Researcher: The target is an MxaD family protein from Gammaproteobacteria, possibly one domain of it, with the sequence MKKIRIEKQIKCSADSLWELFADVTRSDWVPFANEIVLENNVRTFKMDGVGEIKEKIIEKDQANKSLTYSVIKSPAPLNHHLAKVTVLEDNNFSKLVWTSEVEPDEFEKLISDGMKSSIEMIKKILE

The starting design is a 63-residue minibinder: DEILRQQLKFLLQLYRPLLAQIKSNGDNEEKKEMIEEVKKKIKDFAEKHPDNKEAQDAAKEVF

Predicted starting complex, target first:
């Protein structure tokens, strides 16, 4: 099992960053994604040219501005995936703490590069 | 172009670990279907973009 942790300042308010993640069907920040459909706490979307993703929303904590989710179907044959985003205040800006656990280990780079690509999209939208 | 480059990168990042798993842990029908789907997508990109070097190089890797 590989563990990934990315910490990044986003030059927007913590409320704005949290609103982006808290709307679990918001897709403009997800690279290549079409519309996200939520059903029974599972969000489903297609990544254009790549394939279908299903993610189970495990917990949304409004008070602590955190979202816990797991990829349960993807073009990659993952045995385990668990991710958490946490939004913290950073003076007048925000700090994103994004963690993932992934098995098998060979898919660590796929997951971490996907997280980094998402962060670049988030910065373009909110900064 | 940048969108295509990022899509190809993602497809190669699927292909390479799948291939490594097949070589080290053996294959199964699910992994065989997954790797063939990724190859097909890379091939389709290369056919649609005959002048794109990244797409042609990706197709050469998975032939």
């Amino acid at each position: 099992m590989k563990k990934i942790r990315i910490e990044k300042q986003i030059k927007c308010s913590a409320d704005s960053l949290w609103e982006l993640f808290a709307d679990v069907t918001r897709s403009d920040w997800v690279p290549f994604a079409n519309e996200i459909v939520l059903e029974n706490n599972v969000r489903t979307f297609k990544m254009d040219g790549v394939g279908e993703i299903k993610e189970k929303i495990i917990e949304k904590d409004q008070a602590n501005k955190s979202l816990t989710y797991s990829v349960i179907k993807s073009p990659a044959p993952l045995n385990h995936h668990l991710a958490k985003v946490t939004v913290l205040e950073d003076n007048n800006f925000s700090k994103l703490v994004w963690t993932s656990e992934v098995e098998p280990d060979e898919f660590e780079k796929l997951i971490s590069d996907g997280m980094k690509s998402s962060i670049e999209m988030i910065k373009k939208i909110l900064e | 172009d940048e969108i295509l480059r990022q899509q190809l990168k993602f497809l190669l990042q699927l292909y390479r670990p799948l291939l490594a798993q097949i070589k080290s842990n053996g294959d199964n029908e699910e992994k065989k279907e997954m790797i063939e789907e990724v190859k097909k997508k890379i091939k389709d990109f290369a056919e649609k973009h005959p002048d794109n070097k990244e797409a042609q190089d990706a197709a050469k890797e998975v032939f």

How does it sit?

Modeller: Every structure and outcome here is computed, and none is measured. The binder's first helix makes most of the contacts. Its Ile3, Gln6 and Gln7 gather around target Phe32, and Gln7 hydrogen bonds to the backbone of target Asp48. Binder Phe10 and Leu14 rest against target Leu110, while binder Lys9 and Gln13 make polar contacts with target Asp113. Further along, binder Pro17 meets target Glu106 and Phe107, and binder Leu18 and Gln21 meet target Pro77 and Pro104, respectively.

From the second helix, Met34, Lys41 and Phe45 reach the target's Pro77, Val50 and Gly49, in that order.

Researcher: Is the A20K+N28D variant worth pursuing for binding?

Modeller: Yes, it is predicted to bind better, and becomes the best design so far. In the first helix, Ala20 has no steady contact, whereas lysine brushes target Glu106. Loop position 28 stays off the target, and binder Lys31 gains contact with target Pro77. A positive charge near the glutamate may help, but neither substitution is tested alone.

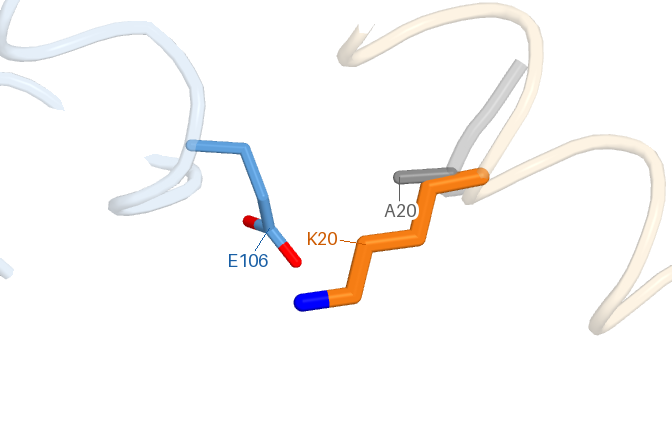
A20K beside target Glu106, with the old side chain gray, the new one orange and target residues blue. Here and below, any dashes link polar atoms that lie close in one sampled model; only those that persist from model to model count as bonds in the text.

Researcher: How would P17T change the binder's engagement with the target?

Modeller: It weakens predicted engagement, so proline stays. Threonine meets the same target residues, Glu106 and Phe107. Elsewhere, binder Leu11 gains target Val50, but binder Leu14, Lys31 and Phe45 lose contacts. Proline's rigid ring may shape the first helix in a way that seats other side chains.

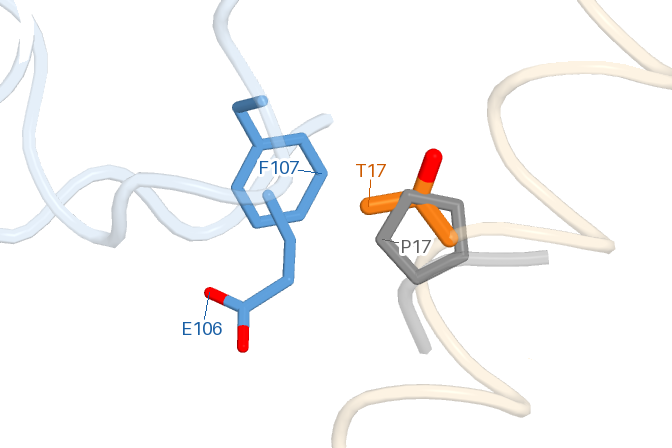
P17T with target Glu106 and Phe107.

Researcher: Assume Q21Y+K41W were introduced. Is binding predicted to drop?

Modeller: Yes, it is, and neither is kept. Gln21 grazes target Pro77, Pro104, Glu106 and Phe107, while tyrosine settles on Pro77 alone. Tryptophan lies against target Gly49, giving up Lys41's contact and backbone hydrogen bond with target Val50. Binder Leu11 and Lys31 gain contacts as Met34 and Phe45 lose theirs. Either bulky ring could be shifting the fit.

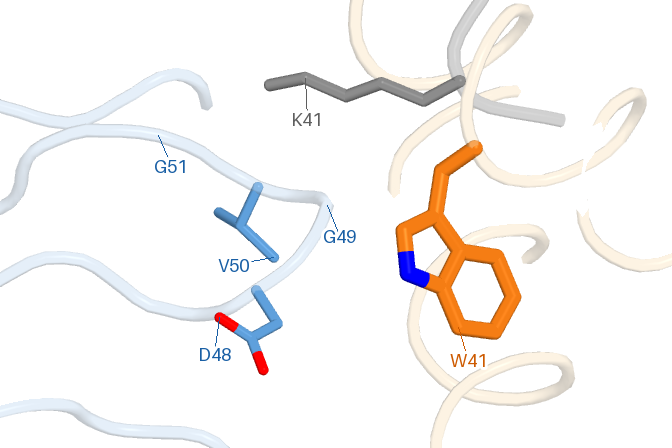
K41W with target Asp48, Gly49, Val50 and Gly51.

Researcher: Is L11Y+Q21K expected to increase affinity?

Modeller: No, a large decrease is expected, and the pair is dropped. Both original residues, in the first helix, touch the target only lightly, Leu11 at target Gly49 and Val50. The variant cannot be placed reliably, so its contacts offer no explanation. Tyrosine might crowd that spot, or lysine might suit the largely nonpolar patch around target Phe107 poorly.

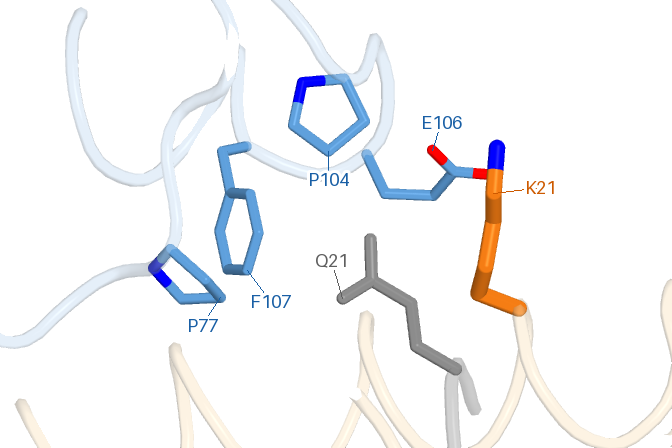
Q21K with target Pro77, Pro104, Glu106 and Phe107.

Researcher: How would you describe the impact of L18I+M34P on binding?

Modeller: Strongly negative, most likely, so both are discarded. Binder Leu18 and Met34 converge on target Pro77 from different helices, with Leu18 also touching target Phe107. No trustworthy arrangement emerges for the variant. A new proline may disrupt the second helix, and isoleucine branches closer to the backbone than leucine, but their effects cannot be separated.

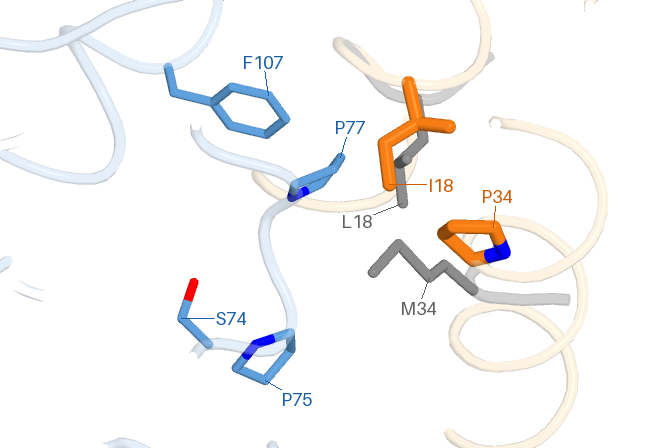
L18I+M34P with target Ser74, Pro75, Pro77 and Phe107.

Researcher: Would you rate K41M as positive, negative or null for affinity?

Modeller: Very negative in the prediction, so lysine remains. Binder Lys41 lays its chain against target Val50 and hydrogen bonds to that residue's backbone. Methionine offers similar reach without the charged amino group, which suggests the tip matters. The variant's placement is too uncertain to show how.

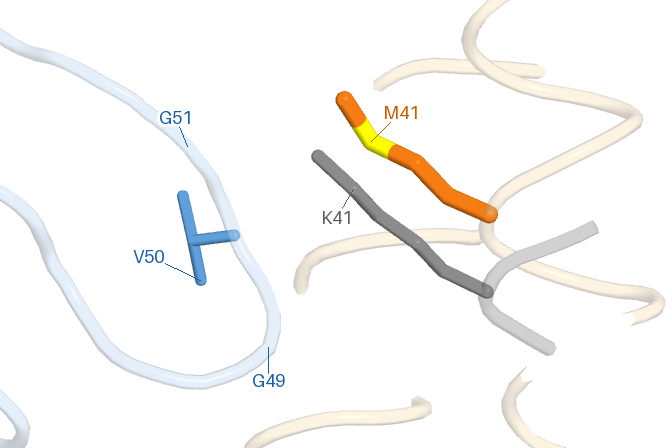
K41M with target Gly49, Val50 and Gly51.

Researcher: Is Q21L worth pursuing for binding?

Modeller: Yes, predicted binding improves, making this the best design so far. Where glutamine only skims the surface, leucine nestles against target Pro104, Glu106 and Phe107. A compact hydrophobic side chain probably suits the two rings better than a polar amide does. The gain comes despite binder Leu14 losing target Leu110 and binder Phe45 losing target Gly49.

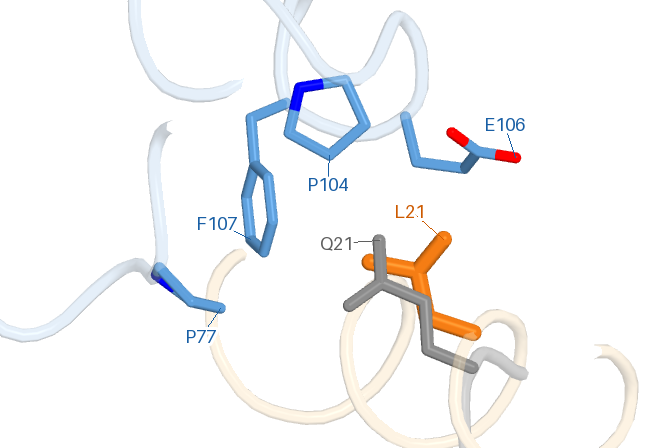
Q21L with target Pro77, Pro104, Glu106 and Phe107.

Researcher: What would D1S do to engagement?

Modeller: It strengthens engagement in the model and is carried forward. Neither residue at the binder's N-terminus touches the target steadily, yet the contacts of binder Leu14 with target Leu110 and binder Phe45 with target Gly49 return. The effect appears indirect, and the contacts don't reveal its cause.

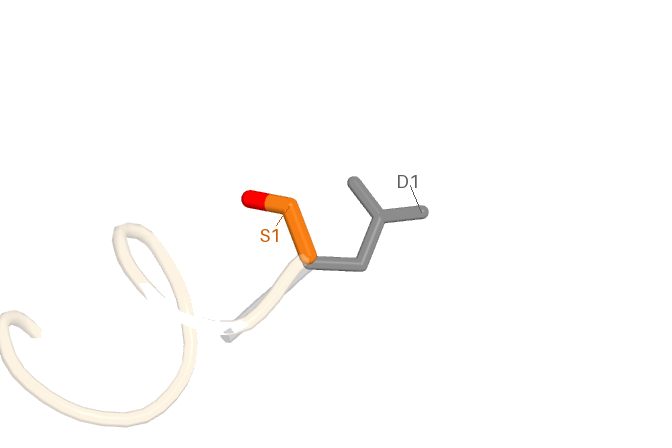
D1S, with no target residue close enough to draw.

Researcher: Suppose M34A is introduced. Does predicted binding drop?

Modeller: No, it rises, and this becomes the best design so far. Alanine still touches target Pro77, and binder Glu30 replaces Lys31 against that ring. A small, helix-favoring residue may let the second helix settle more comfortably there. Binder Lys41 loses its hydrogen bond to target Val50, so that bond is evidently not essential in the model.

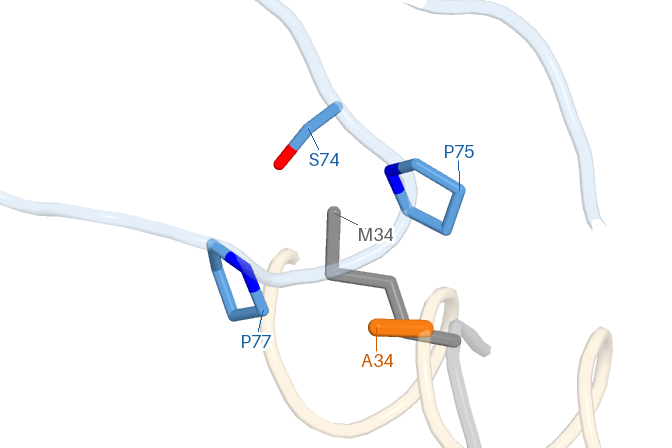
M34A with target Ser74, Pro75 and Pro77.

Researcher: Should we expect K41Q to increase affinity?

Modeller: No, a decrease is expected, and Lys41 stays. Lysine still leans on target Val50, whereas glutamine only grazes it and Gly49. Binder Leu14 and Phe45 lose contacts, though binder Lys9 gains a salt bridge to target Asp113. Together with the methionine result, this suggests the position prefers length combined with a positive charge.

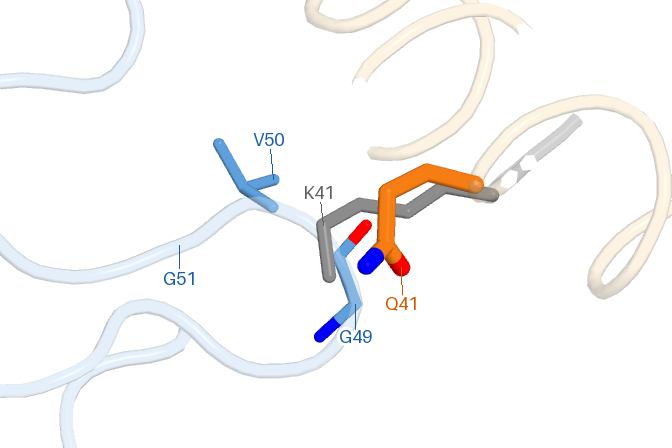
K41Q with target Gly49, Val50 and Gly51.

Researcher: What impact would F10Y+P17T have on binding?

Modeller: A negative one, most likely, so the pair is set aside. Binder Phe10 touches target Phe32, Leu110 and Gly114; tyrosine keeps Leu110 but trades the others for Met47 and Val50. Threonine retains proline's partners, while binder Gln13, Leu14 and Leu18 shift or lose contacts. P17T is the suspect, given its earlier result, but this pairing cannot establish that.

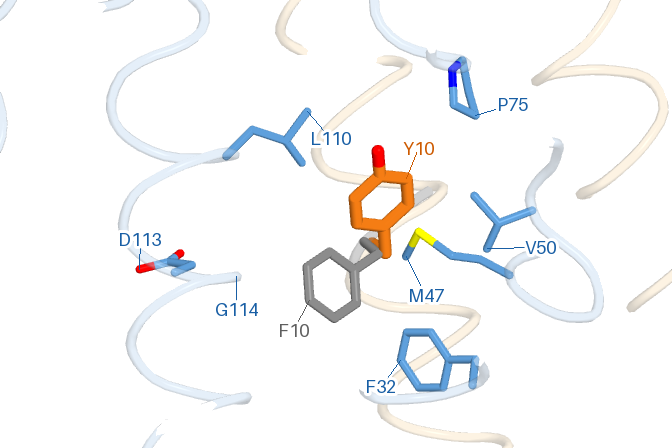
F10Y with target Phe32, Met47, Val50, Pro75, Leu110, Asp113 and Gly114.

Researcher: Positive, negative or null for affinity: how does K41Q+A46L rate?

Modeller: Negative, by prediction, and neither is adopted. Glutamine lies against target Gly49 instead of lysine's partner Val50, and binder Phe45 loses Gly49. Position 46, in the second helix, has no steady target contact as alanine or leucine. K41Q is unfavorable alone, and leucine does not rescue it.

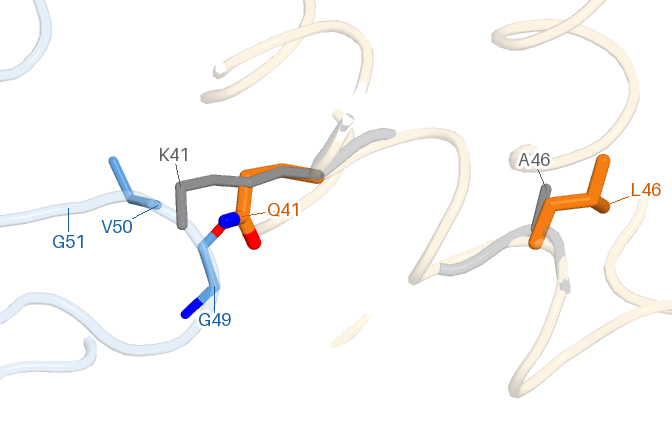
K41Q+A46L with target Gly49, Val50 and Gly51.

Researcher: Is the binder's K32R worth pursuing?

Modeller: Not for binding, which is predicted to stay about the same, so lysine is retained. This second-helix position makes no steady target contact with either residue, and arginine preserves the charge, which fits the neutral outcome.

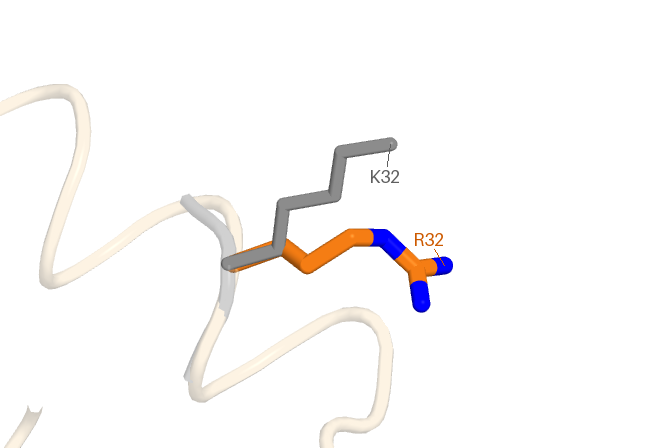
K32R, with no target residue near enough to draw.

Researcher: How would F10Y alone change engagement?

Modeller: It leaves predicted engagement about level and is not taken forward. The ring again keeps target Leu110 while exchanging Phe32 and Gly114 for Met47 and Val50. This mostly hydrophobic site seems to accept either aromatic residue, with no evident benefit from the hydroxyl.

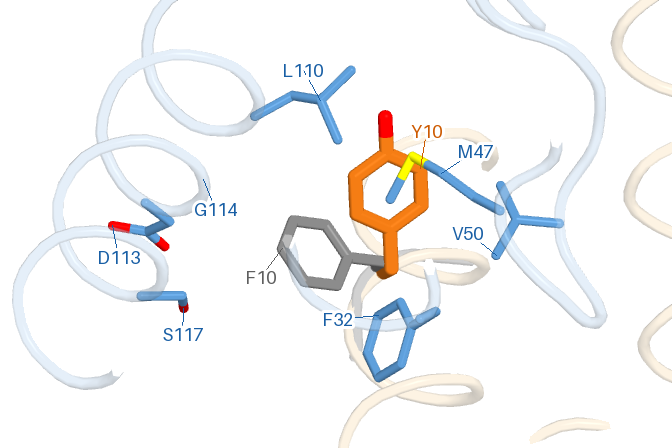
F10Y with target Phe32, Met47, Val50, Leu110, Asp113, Gly114 and Ser117.

Researcher: Assume P17T alone goes into the best design so far. Is binding predicted to drop?

Modeller: Yes, it drops in the prediction, and proline is kept. Threonine still touches target Glu106 and Phe107, but its neighbors rearrange. Binder Gln13 shifts its packing from target Asp113 to Lys109, binder Leu14 moves from target Leu110 to Phe107, and binder Leu18 loses Phe107. The same shifts occur with F10Y+P17T, pointing to threonine as that pair's problem.

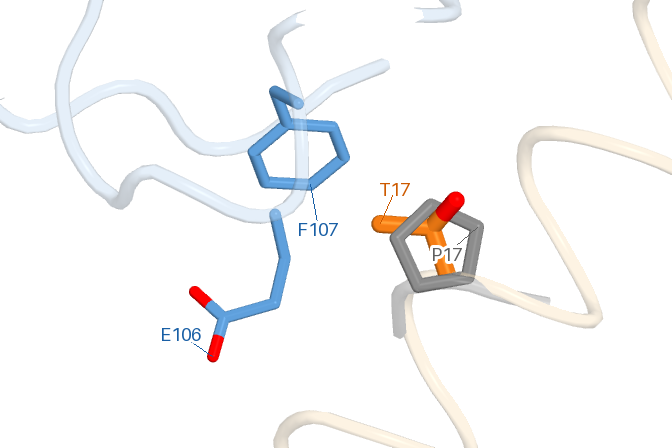
P17T beside target Glu106 and Phe107.

Researcher: Is an increase in affinity expected from F45L?

Modeller: No, a steep decrease is expected, so Phe45 stays. Its ring, in the second helix, covers target Gly49, and the leucine variant has no dependable bound position. Glycine leaves backbone exposed, which a flat ring may cover well. The ring could also support the binder's fold, since earlier variants lose this contact without such a collapse.

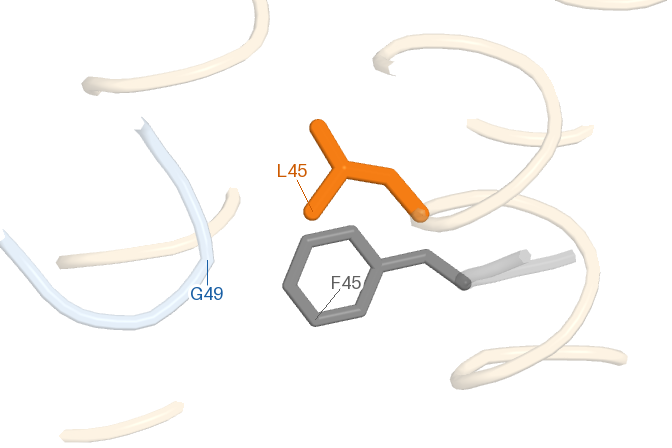
F45L laid onto the earlier design's pose, with target Gly49.

Researcher: How would you describe the effect of L8I+Q13E on binding?

Modeller: Positive, most likely, and both enter the best design so far. First-helix position 8 has no steady target contact either way. Binder Gln13 touches target Leu110 and hydrogen bonds to Asp113. Glutamate stays against both, loses that bond and forms a salt bridge with target Lys109. It puts a like charge near target Asp113, but binder Lys9 now pairs with that aspartate, perhaps offsetting the repulsion. This network is a plausible explanation, although Q13E is not isolated.

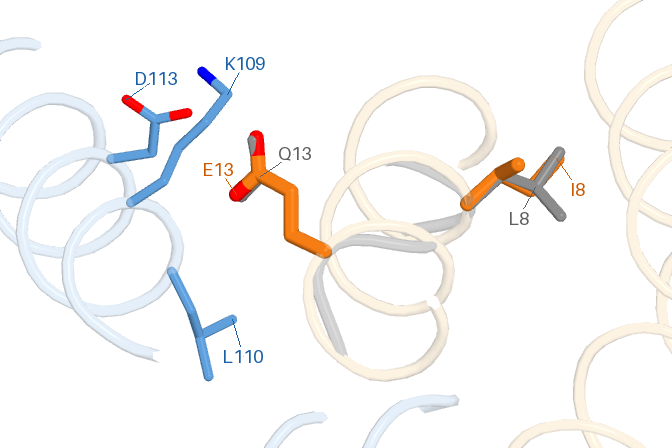
L8I+Q13E with target Lys109, Leu110 and Asp113.

Researcher: Would you rate L21N as positive, negative or null for affinity?

Modeller: Negative, most likely, so leucine stays. It sits against target Pro104, Glu106 and Phe107, whereas asparagine merely skims Pro104 and Glu106 and loses Phe107. As with glutamine, a polar amide seems a poorer match for this patch.

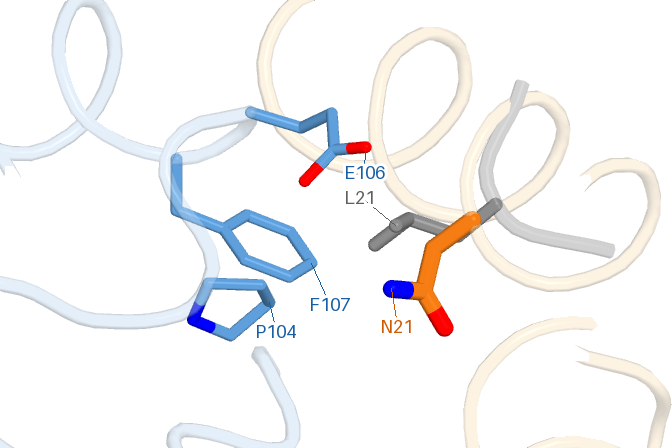
L21N with target Pro104, Glu106 and Phe107.

Researcher: Which design is best overall?

Modeller: The one carrying D1S+L8I+Q13E+A20K+Q21L+N28D+M34A. It is predicted to bind far better than the start, with a confidently modelled interface. Its sequence is SEILRQQIKFLLELYRPLLKLIKSNGDDEEKKEAIEEVKKKIKDFAEKHPDNKEAQDAAKEVF

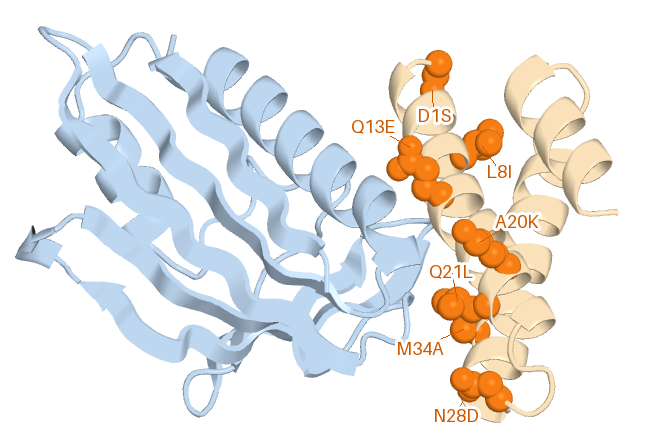
The whole final complex, with the target pale blue, the binder pale orange and side chains that differ from the start as orange spheres.

Researcher: What does this target want from a binder?

Modeller: The predictions favor a largely hydrophobic first-helix face along the target's Phe107 and Leu110. That means an aromatic residue at binder position 10, proline at 17 and leucine at 21, alongside Leu14 and Leu18. Binder Ile3, Gln6 and Gln7 surround target Phe32, though they are never varied.

At the edge, the favored design matches charges, with binder Lys9, Glu13 and Lys20 near target Asp113, Lys109 and Glu106, respectively. The support for Glu13 and Lys20 comes only from paired substitutions.

On the second helix, the predictions favor a small alanine at 34 against target Pro77, lysine at 41 against target Val50, and phenylalanine at 45 over target Gly49. Serine at the binder's N-terminus also helps, for unclear reasons.

They argue against threonine at binder position 17, polar amides at 21, methionine or glutamine at 41, and leucine at 45. Large rings at 11, 21 or 41, lysine at 21, isoleucine at 18 and proline at 34 also warrant caution, though each appears only within an unfavorable pair.